Researcher: This site on a Sigma-70 family RNA polymerase sigma factor from Donghicola mixes greasy side chains with many arginines. How does a helical minibinder cover the one while accommodating the other?

The target: MTTEFLEHDIAALLRRICGRDRSALKQLHKARGDRLYSILLHMLEDKDCAELAYLELMPRIWREAKSFDPTVCSSEHWLQTRARLLAIEILREECGDQPFYGKNIGWDADPHLNAKEQQLRHYQVGRLNLALRGLPVRAAEMIVARFVYGISLEDLASLYNSTVSAVRKDIATAGSNLRDTLMEAQAA

The starting binder: MKEELIKEIEEEIKDVDENFVEFARFLSENFPPELRKELLKIFRPVFENKRKILKKEIEKVKKKK

A model of the two together, with the target as the first chain:
């Protein structure tokens, strides 16, 4: 491969990593390390954990660079997704049988709501989270990872040691069950 | 450089907006209109908070010398 390698051409760095060029990994760290660390720190909310995760992220990029397909997504999106997936894996290990996103989705309420609006939102968030807890934890996690974190079906399949077809079916089934649960609770 | 980093964070903000559009499409395919509206109201602040955090990251980059 004779692709011209520039310090800021992340796609070229990833191709060199596929070719087992260790200097490309060092250049990637120099070019994007701070941003990748910031992603990990934001998701993990613990500096020591984020530092350890970053040390694990570089070897993971080294091993997974062959999965980067520029016809599917940008190199920046691919890198950021790798960091988010690692953070999710760490959170899942810490949460045990609980979902990685915690017990409640939507907890980050809009602080500008008045008291009546806050009470309505609290009720609606409560209904949603009760319904989510009625799903298999993995299915609820897939909905959140897919739509809130933008994780592709292919990456979800890898994350859950499953297939794209199974993940797609699980998400569709979870959506239908969530709908039915929310409609039933509304009627009560 | 700072300007390149800011542009990359701005692209991440576009990804957040695209994810919200994809979620809205998923809701239109699976949920009746009243539930769809309720779920969008719950999730809009979730996505807006993600945007807000990224905008704060841009401001931090701008403040560095």
């Amino acid at each position: 491969m004779t692709t011209e390698f520039l310090e800021h051409d992340i796609a070229a760095l990833l191709r060199r990593i596929c070719g087992r060029d260790r200097s490309a990994l060092k250049q990637l760290h120099k070019a994007r390390g701070d941003r990748l660390y910031s992603i990990l720190l934001h998701m993990l909310e613990d500096k020591d954990c984020a530092e350890l995760a970053y040390l694990e992220l570089m070897p993971r990029i080294w091993r997974e660079a062959k999965s980067f397909d520029p016809t599917v997504c940008s190199s920046e999106h691919w890198l950021q997704t790798r960091a988010r997936l690692l953070a999710i894996e760490i959170l899942r290990e810490e949460c045990g049988d609980q979902p990685f996103y915690g017990k409640n989705i939507g907890w980050d309420a809009d602080p500008h709501l008045n008291a009546k609006e806050q009470q309505l939102r609290h009720y609606q968030v409560g209904r949603l989270n009760l319904a989510l807890r009625g799903l298999p934890v993995r299915a609820a996690e897939m909905i959140v990872a897919r739509f809130v974190y933008g994780i592709s079906l292919e990456d979800l399949a890898s994350l859950y040691n499953s297939t794209v077809s199974a993940v797609r079916k699980d998400i569709a089934t979870a959506g239908s069950n969530l709908r039915d649960t929310l409609m039933e609770a509304q009627a009560a | 450089m700072k300007e390149e980093l800011i542009k990359e964070i701005e692209e991440e903000i576009k990804d957040v907006d695209e994810n919200f559009v994809e979620f809205a499409r998923f809701l239109s395919e699976n949920f009746p209109p009243e539930l769809r509206k309720e779920l969008l109201k719950i999730f809009r602040p979730v996505f807006e908070n993600k945007r807000k955090i990224l905008k704060k990251e841009i401001e931090k980059v701008k403040k560095k010398k």

Modeller: That is a question of matching size and polarity, position by position. Every structure and binding outcome here is computed by a prediction model, not measured. Each step alters the incumbent, the best design so far.

Researcher: The first step combines Glu22Lys, Leu35Lys and Phe47Asn. Binder Leu35 rests on target Leu182, while Glu22 grazes target Phe147, and Phe47 grazes Phe147 and Val148. How would the variant fare?

Modeller: Likely far worse, with no reliable placement on the target, so the start stays. Making two hydrophobic side chains polar may be responsible, but the changes cannot be separated.

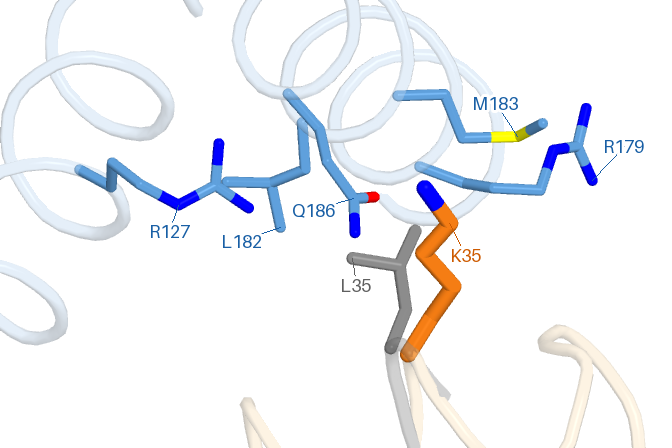
Leu35Lys overlaid on the earlier pose near target Arg179, Leu182 and Met183, with the old side chain gray, the new one orange and target residues blue. The close-ups each come from a single predicted structure, whose polar contacts are dashed; the discussion ignores those that don't recur across predictions.

Researcher: Take Asn19Gln, Phe43Leu and Phe47Tyr. Binder Asn19 brushes target residues 147 to 150, and Phe43 sits against target Ile105, Leu128 and Val148. How does this stack up?

Modeller: Roughly level in predicted binding, and not kept. Leu43 makes only faint contact, but Gln19 meets target Gly150 and the Tyr47 hydroxyl bonds to target Phe147's backbone. Gains and losses may cancel.

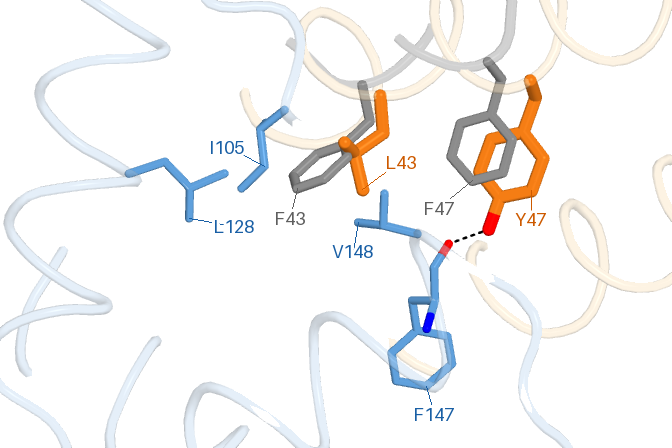
Phe43Leu and Phe47Tyr with target Ile105, Leu128, Phe147 and Val148.

Researcher: Next come Phe26Pro, Lys41Arg and Ile53Val. Binder Phe26 lies on target Phe147, Ile171 and Gly175, Lys41 has a backbone hydrogen bond with target Arg121, and Ile53 touches target His42. Is the variant stickier?

Modeller: No, likely far less sticky, and it is dropped. No dependable pose emerges. Proline removes an aromatic ring and tends to break helices, which makes it a suspect, though it is not isolated.

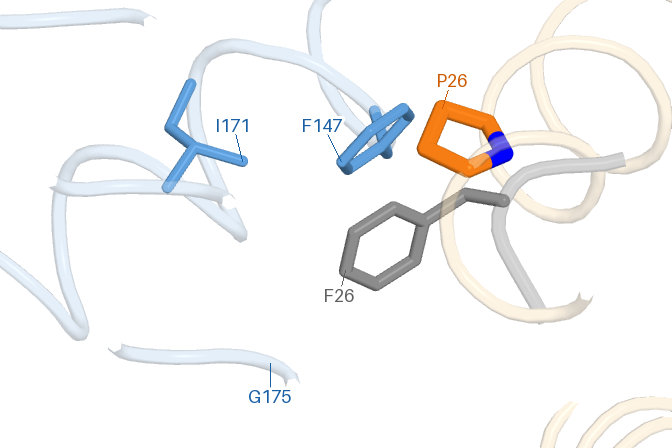
Phe26Pro overlaid on the earlier pose beside target Phe147, Ile171 and Gly175.

Researcher: And the verdict on Phe26Trp alone, at that same spot in the first helix?

Modeller: Predicted to be beneficial, and it becomes the incumbent. Trp26 keeps phenylalanine's partners and also reaches target Ile143. Target Gly175 has no side chain, which presumably leaves room for the larger ring to cover more hydrophobic surface.

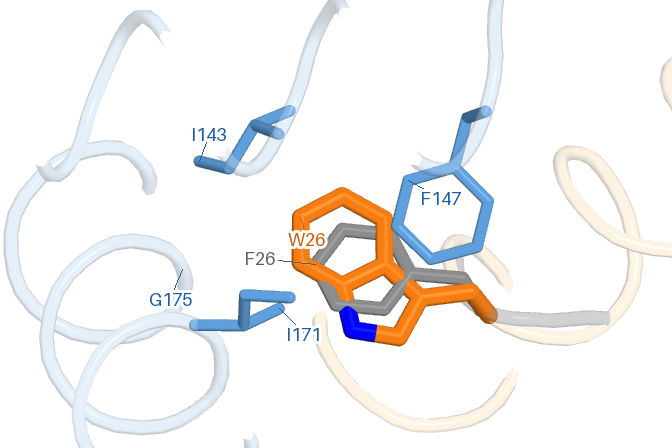
Phe26Trp with target Ile143, Phe147, Ile171 and Gly175.

Researcher: Rate Met1Gln, Asn19His and Lys50Trp for affinity. Binder Met1 touches target His8, Asn19 skims the surface around target Gly150, and Lys50 leans on target Val148.

Modeller: Strongly negative, most likely, so they are discarded. Gln1 still touches target His8, His19 bonds to target Arg146's backbone, and Trp50 meets target Tyr149. Binder Trp26 loses target Ile143, but the contacts do not reveal which change is responsible.

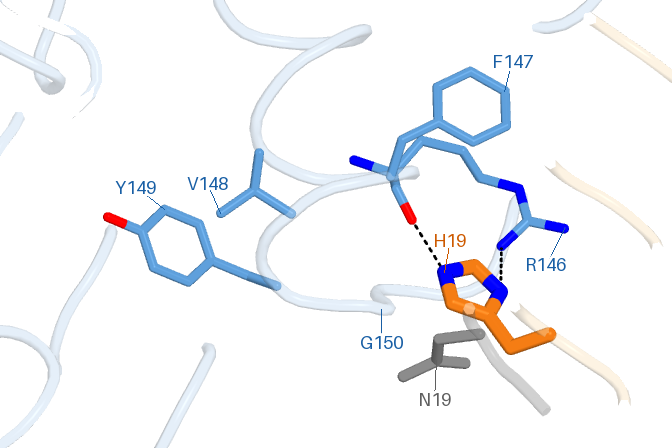
Asn19His with target Arg146, Phe147, Val148, Tyr149 and Gly150.

Researcher: After Asn19Gln by itself, lengthening that lightly engaged side chain, how well does it bind?

Modeller: Probably about as well as before, and Asn19 stays. Gln19 only brushes target Arg146, Phe147 and Gly150. Either amide seems too peripheral to contribute much.

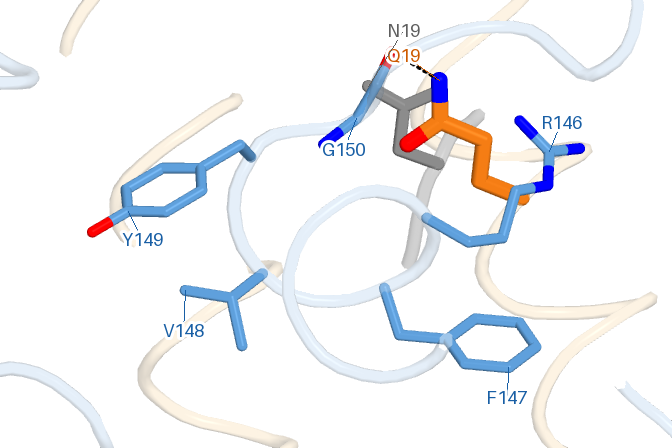
Asn19Gln beside target residues Arg146 through Gly150.

Researcher: Binder Asn30, ending the first helix, has a backbone hydrogen bond with target Arg179. How would Asn30His fare?

Modeller: Likely on par, so it is not adopted. His30 gives up that bond and settles against target Ala172 and Gly175, apparently an even trade.

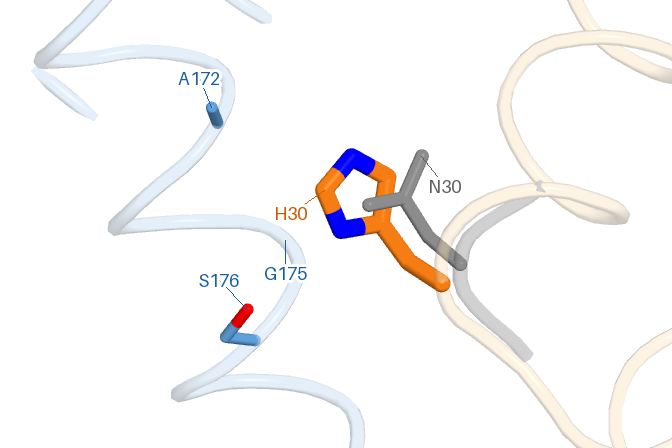
Asn30His with target Ala172, Gly175 and Ser176.

Researcher: How does Phe43Val compare, replacing the second helix's ring against target Ile105, Leu128 and Val148?

Modeller: Far behind in the prediction, and Phe43 stays. Val43 only grazes target Leu128. It is probably too short to span this patch, and valine also suits helices poorly. The longer leucine was tolerated, though alongside other changes.

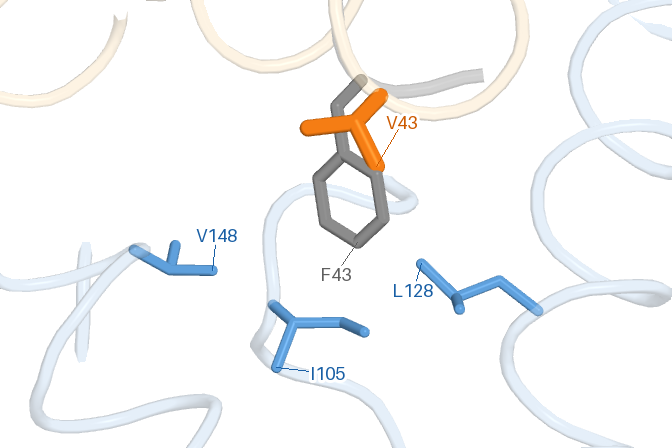
Phe43Val with target Ile105, Leu128 and Val148.

Researcher: Does Leu35Glu make the binder stickier? The leucine covers target Leu182.

Modeller: No, likely less sticky, and it is set aside. Glu35 forms a salt bridge with target Arg179, but the pose shifts, Leu182 is no longer its partner, and binder Phe31 loses target Leu178. The ion pair seems not to repay the hydrophobic packing, which also fits the earlier result with lysine here.

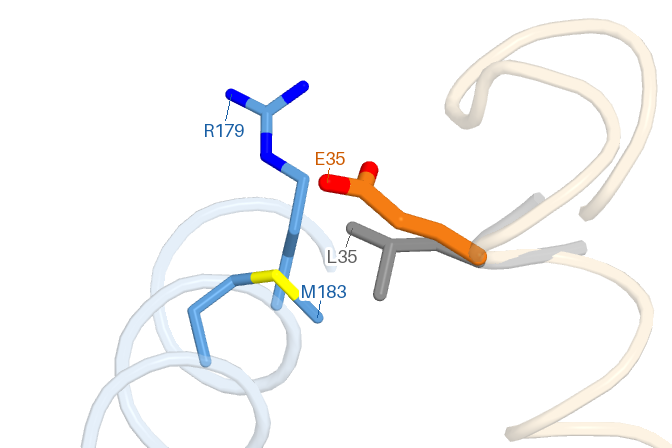
Leu35Glu near target Arg179 and Met183, with the old binder overlaid on the new pose.

Researcher: What is the verdict on Glu8Ile? Binder Glu8 hydrogen-bonds to target Gln80 and lies against target Glu76.

Modeller: Beneficial by prediction, and this is the new incumbent. Ile8 nestles against target Arg32 and Glu76. It probably relieves repulsion between neighbouring acids while using the hydrocarbon stems of those charged side chains as a packing surface.

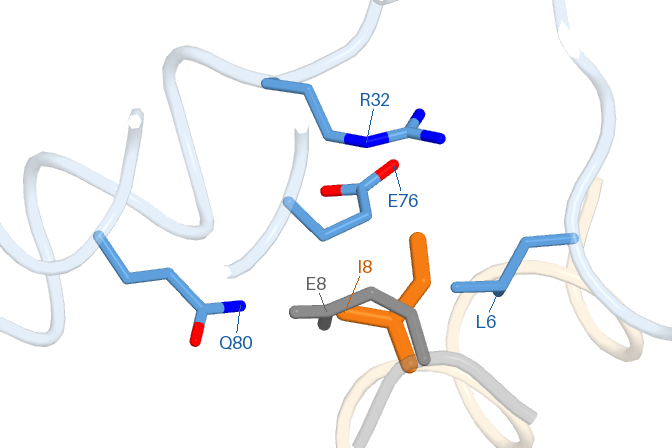
Glu8Ile with target Leu6, Arg32, Glu76 and Gln80.

Researcher: Rate Glu38Gln. Binder Glu38 touches target Gln124 and forms a salt bridge with target Arg127.

Modeller: Null for affinity, most likely, so Glu38 remains. Gln38 keeps the Gln124 contact without the salt bridge. That pair may be worth little because water competes for both charges.

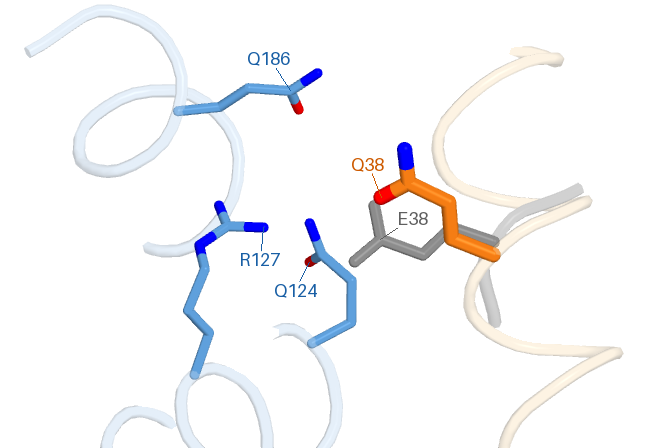
Glu38Gln with target Gln124, Arg127 and Gln186.

Researcher: Binder Ile42 fits against target Gln124, Val125 and Leu128, with a backbone hydrogen bond to Arg121. How well does it bind after Ile42Thr?

Modeller: Probably less well, and Ile42 stays. Thr42 retains the bond and the Val125 and Leu128 contacts, and exchanges Gln124 for target Trp107. Binder Phe43 also loses target Ile105. A smaller side chain bearing a hydroxyl presumably suits this greasy patch less.

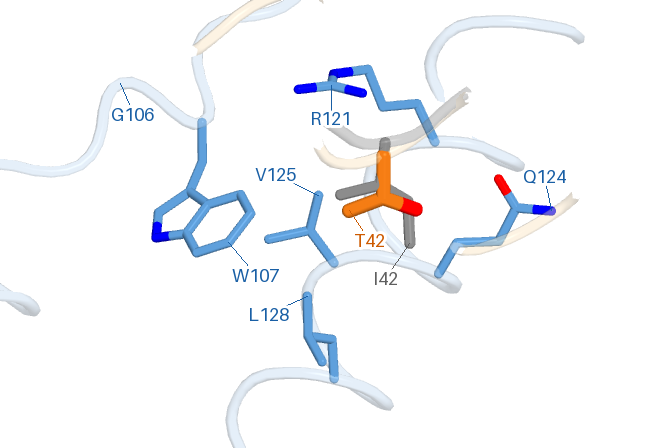
Ile42Thr with target Trp107, Arg121, Gln124, Val125 and Leu128.

Researcher: Consider Glu22His, Lys50Arg and Glu57Asp. Binder Glu22 grazes target Arg146 and Phe147, and Lys50 rests on target Val148. Glu57 pairs with target Arg35 and hydrogen-bonds to target Ser38. How would they fare together?

Modeller: Likely better, and all three enter the incumbent. His22 lies against target Arg146 and Phe147. Arg50 bonds to target Val148's backbone and reaches Tyr149, despite the like charge of target Arg84 nearby. Asp57 keeps the salt bridge and swaps Ser38 for target His42. A closer fit at these spots plausibly helps, but no single change can take the credit.

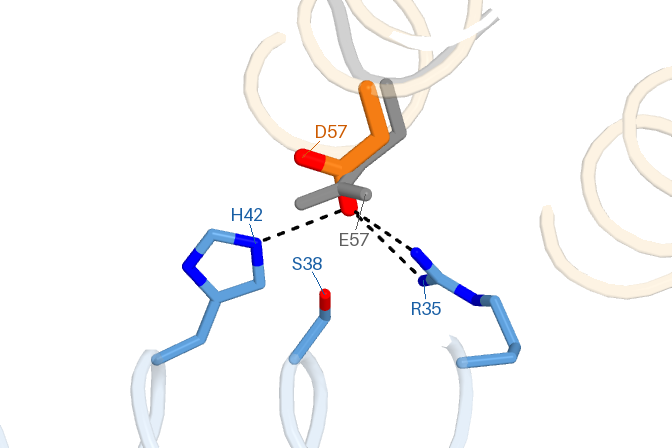
Glu57Asp with target Arg35, Ser38 and His42.

Researcher: Binder Phe31, in the loop between the helices, covers target Gly175, Leu178 and Arg179. How does Phe31Glu stack up?

Modeller: Behind in predicted binding, so it is dropped. Glu31 makes a salt bridge with target Arg179 but leaves Gly175 and Leu178, and binder Pro32 loses Arg179 and Met183. As at position 35, charge pairing appears a poor substitute for hydrophobic cover.

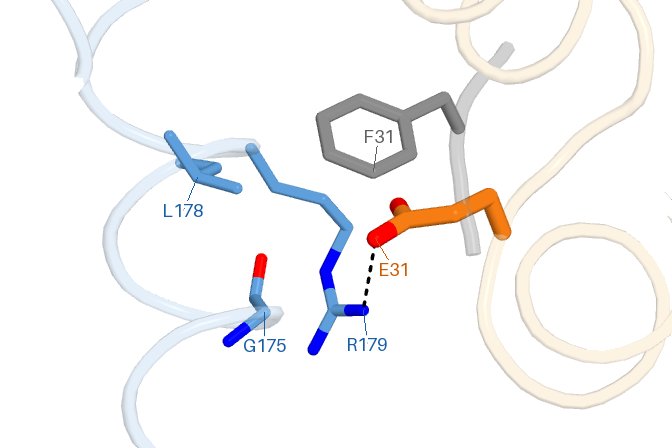
Phe31Glu with target Gly175, Leu178 and Arg179.

Researcher: Is Phe43Tyr stickier? It adds a hydroxyl to the ring lying on target Ile105, Leu128 and Val148.

Modeller: No, likely less sticky, and phenylalanine is retained. Of those partners, Tyr43 keeps only Leu128. The hydroxyl gains no hydrogen bond to the target and may push the ring out of place. Taken with valine and leucine, this suggests a need for both reach and a nonpolar tip.

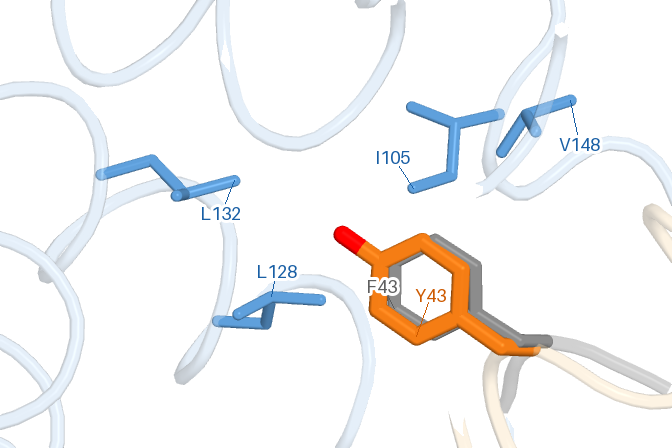
Phe43Tyr with target Ile105, Leu128, Leu132 and Val148.

Researcher: And the verdict on Trp26His? The binder's tryptophan spans target Ile143, Phe147, Ile171 and Gly175.

Modeller: Predicted to be severely detrimental, and not kept. The binder has no credible placement, so there are no new contacts to read. Histidine is aromatic, but probably too small and polar for a surface that accepts phenylalanine and prefers tryptophan.

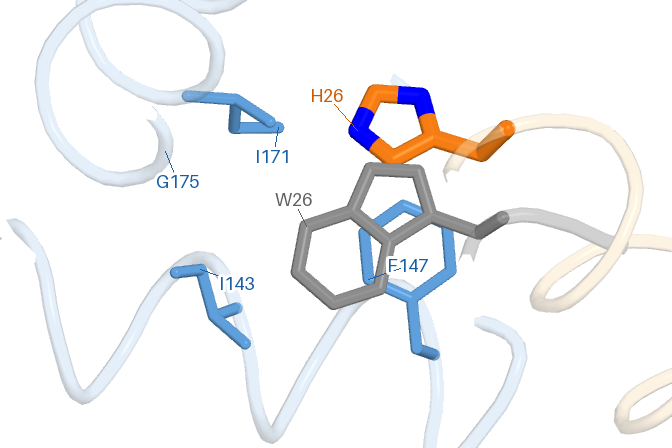
Trp26His overlaid on the earlier pose beside target Ile143, Phe147, Ile171 and Gly175.

Researcher: Which design comes out best overall?

Modeller: The one carrying Glu8Ile, Glu22His, Phe26Trp, Lys50Arg and Glu57Asp. It is predicted to bind far better than the start, with a confidently modelled interface.

Its sequence: MKEELIKIIEEEIKDVDENFVHFARWLSENFPPELRKELLKIFRPVFENRRKILKKDIEKVKKKK

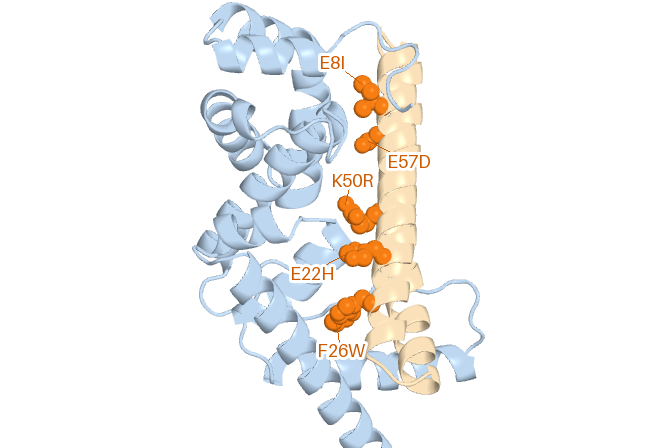
The whole final complex, with the target pale blue, the binder pale orange and side chains that differ from the start as orange spheres.

Researcher: So what does this target want from a binder?

Modeller: The predictions favor a hydrophobic core built from both helices and their connecting loop. Binder position 26 wants a large, greasy aromatic, with tryptophan the best tried, over target Ile143, Phe147 and Ile171. Position 43 suits phenylalanine against target Ile105, Leu128 and Val148. Binder Phe31, Leu35 and Ile42 should stay nonpolar to cover target Leu178, Leu182 and Val125 respectively.

Beyond that core, they favor isoleucine over an acid at binder position 8, beside target Glu76, and His22, Arg50 and Asp57 as a set. Binder positions 19, 30 and 38 tolerate the conservative polar changes tried. What they disfavor is putting small or polar side chains into the core, or giving up hydrophobic packing for a salt bridge with target Arg179.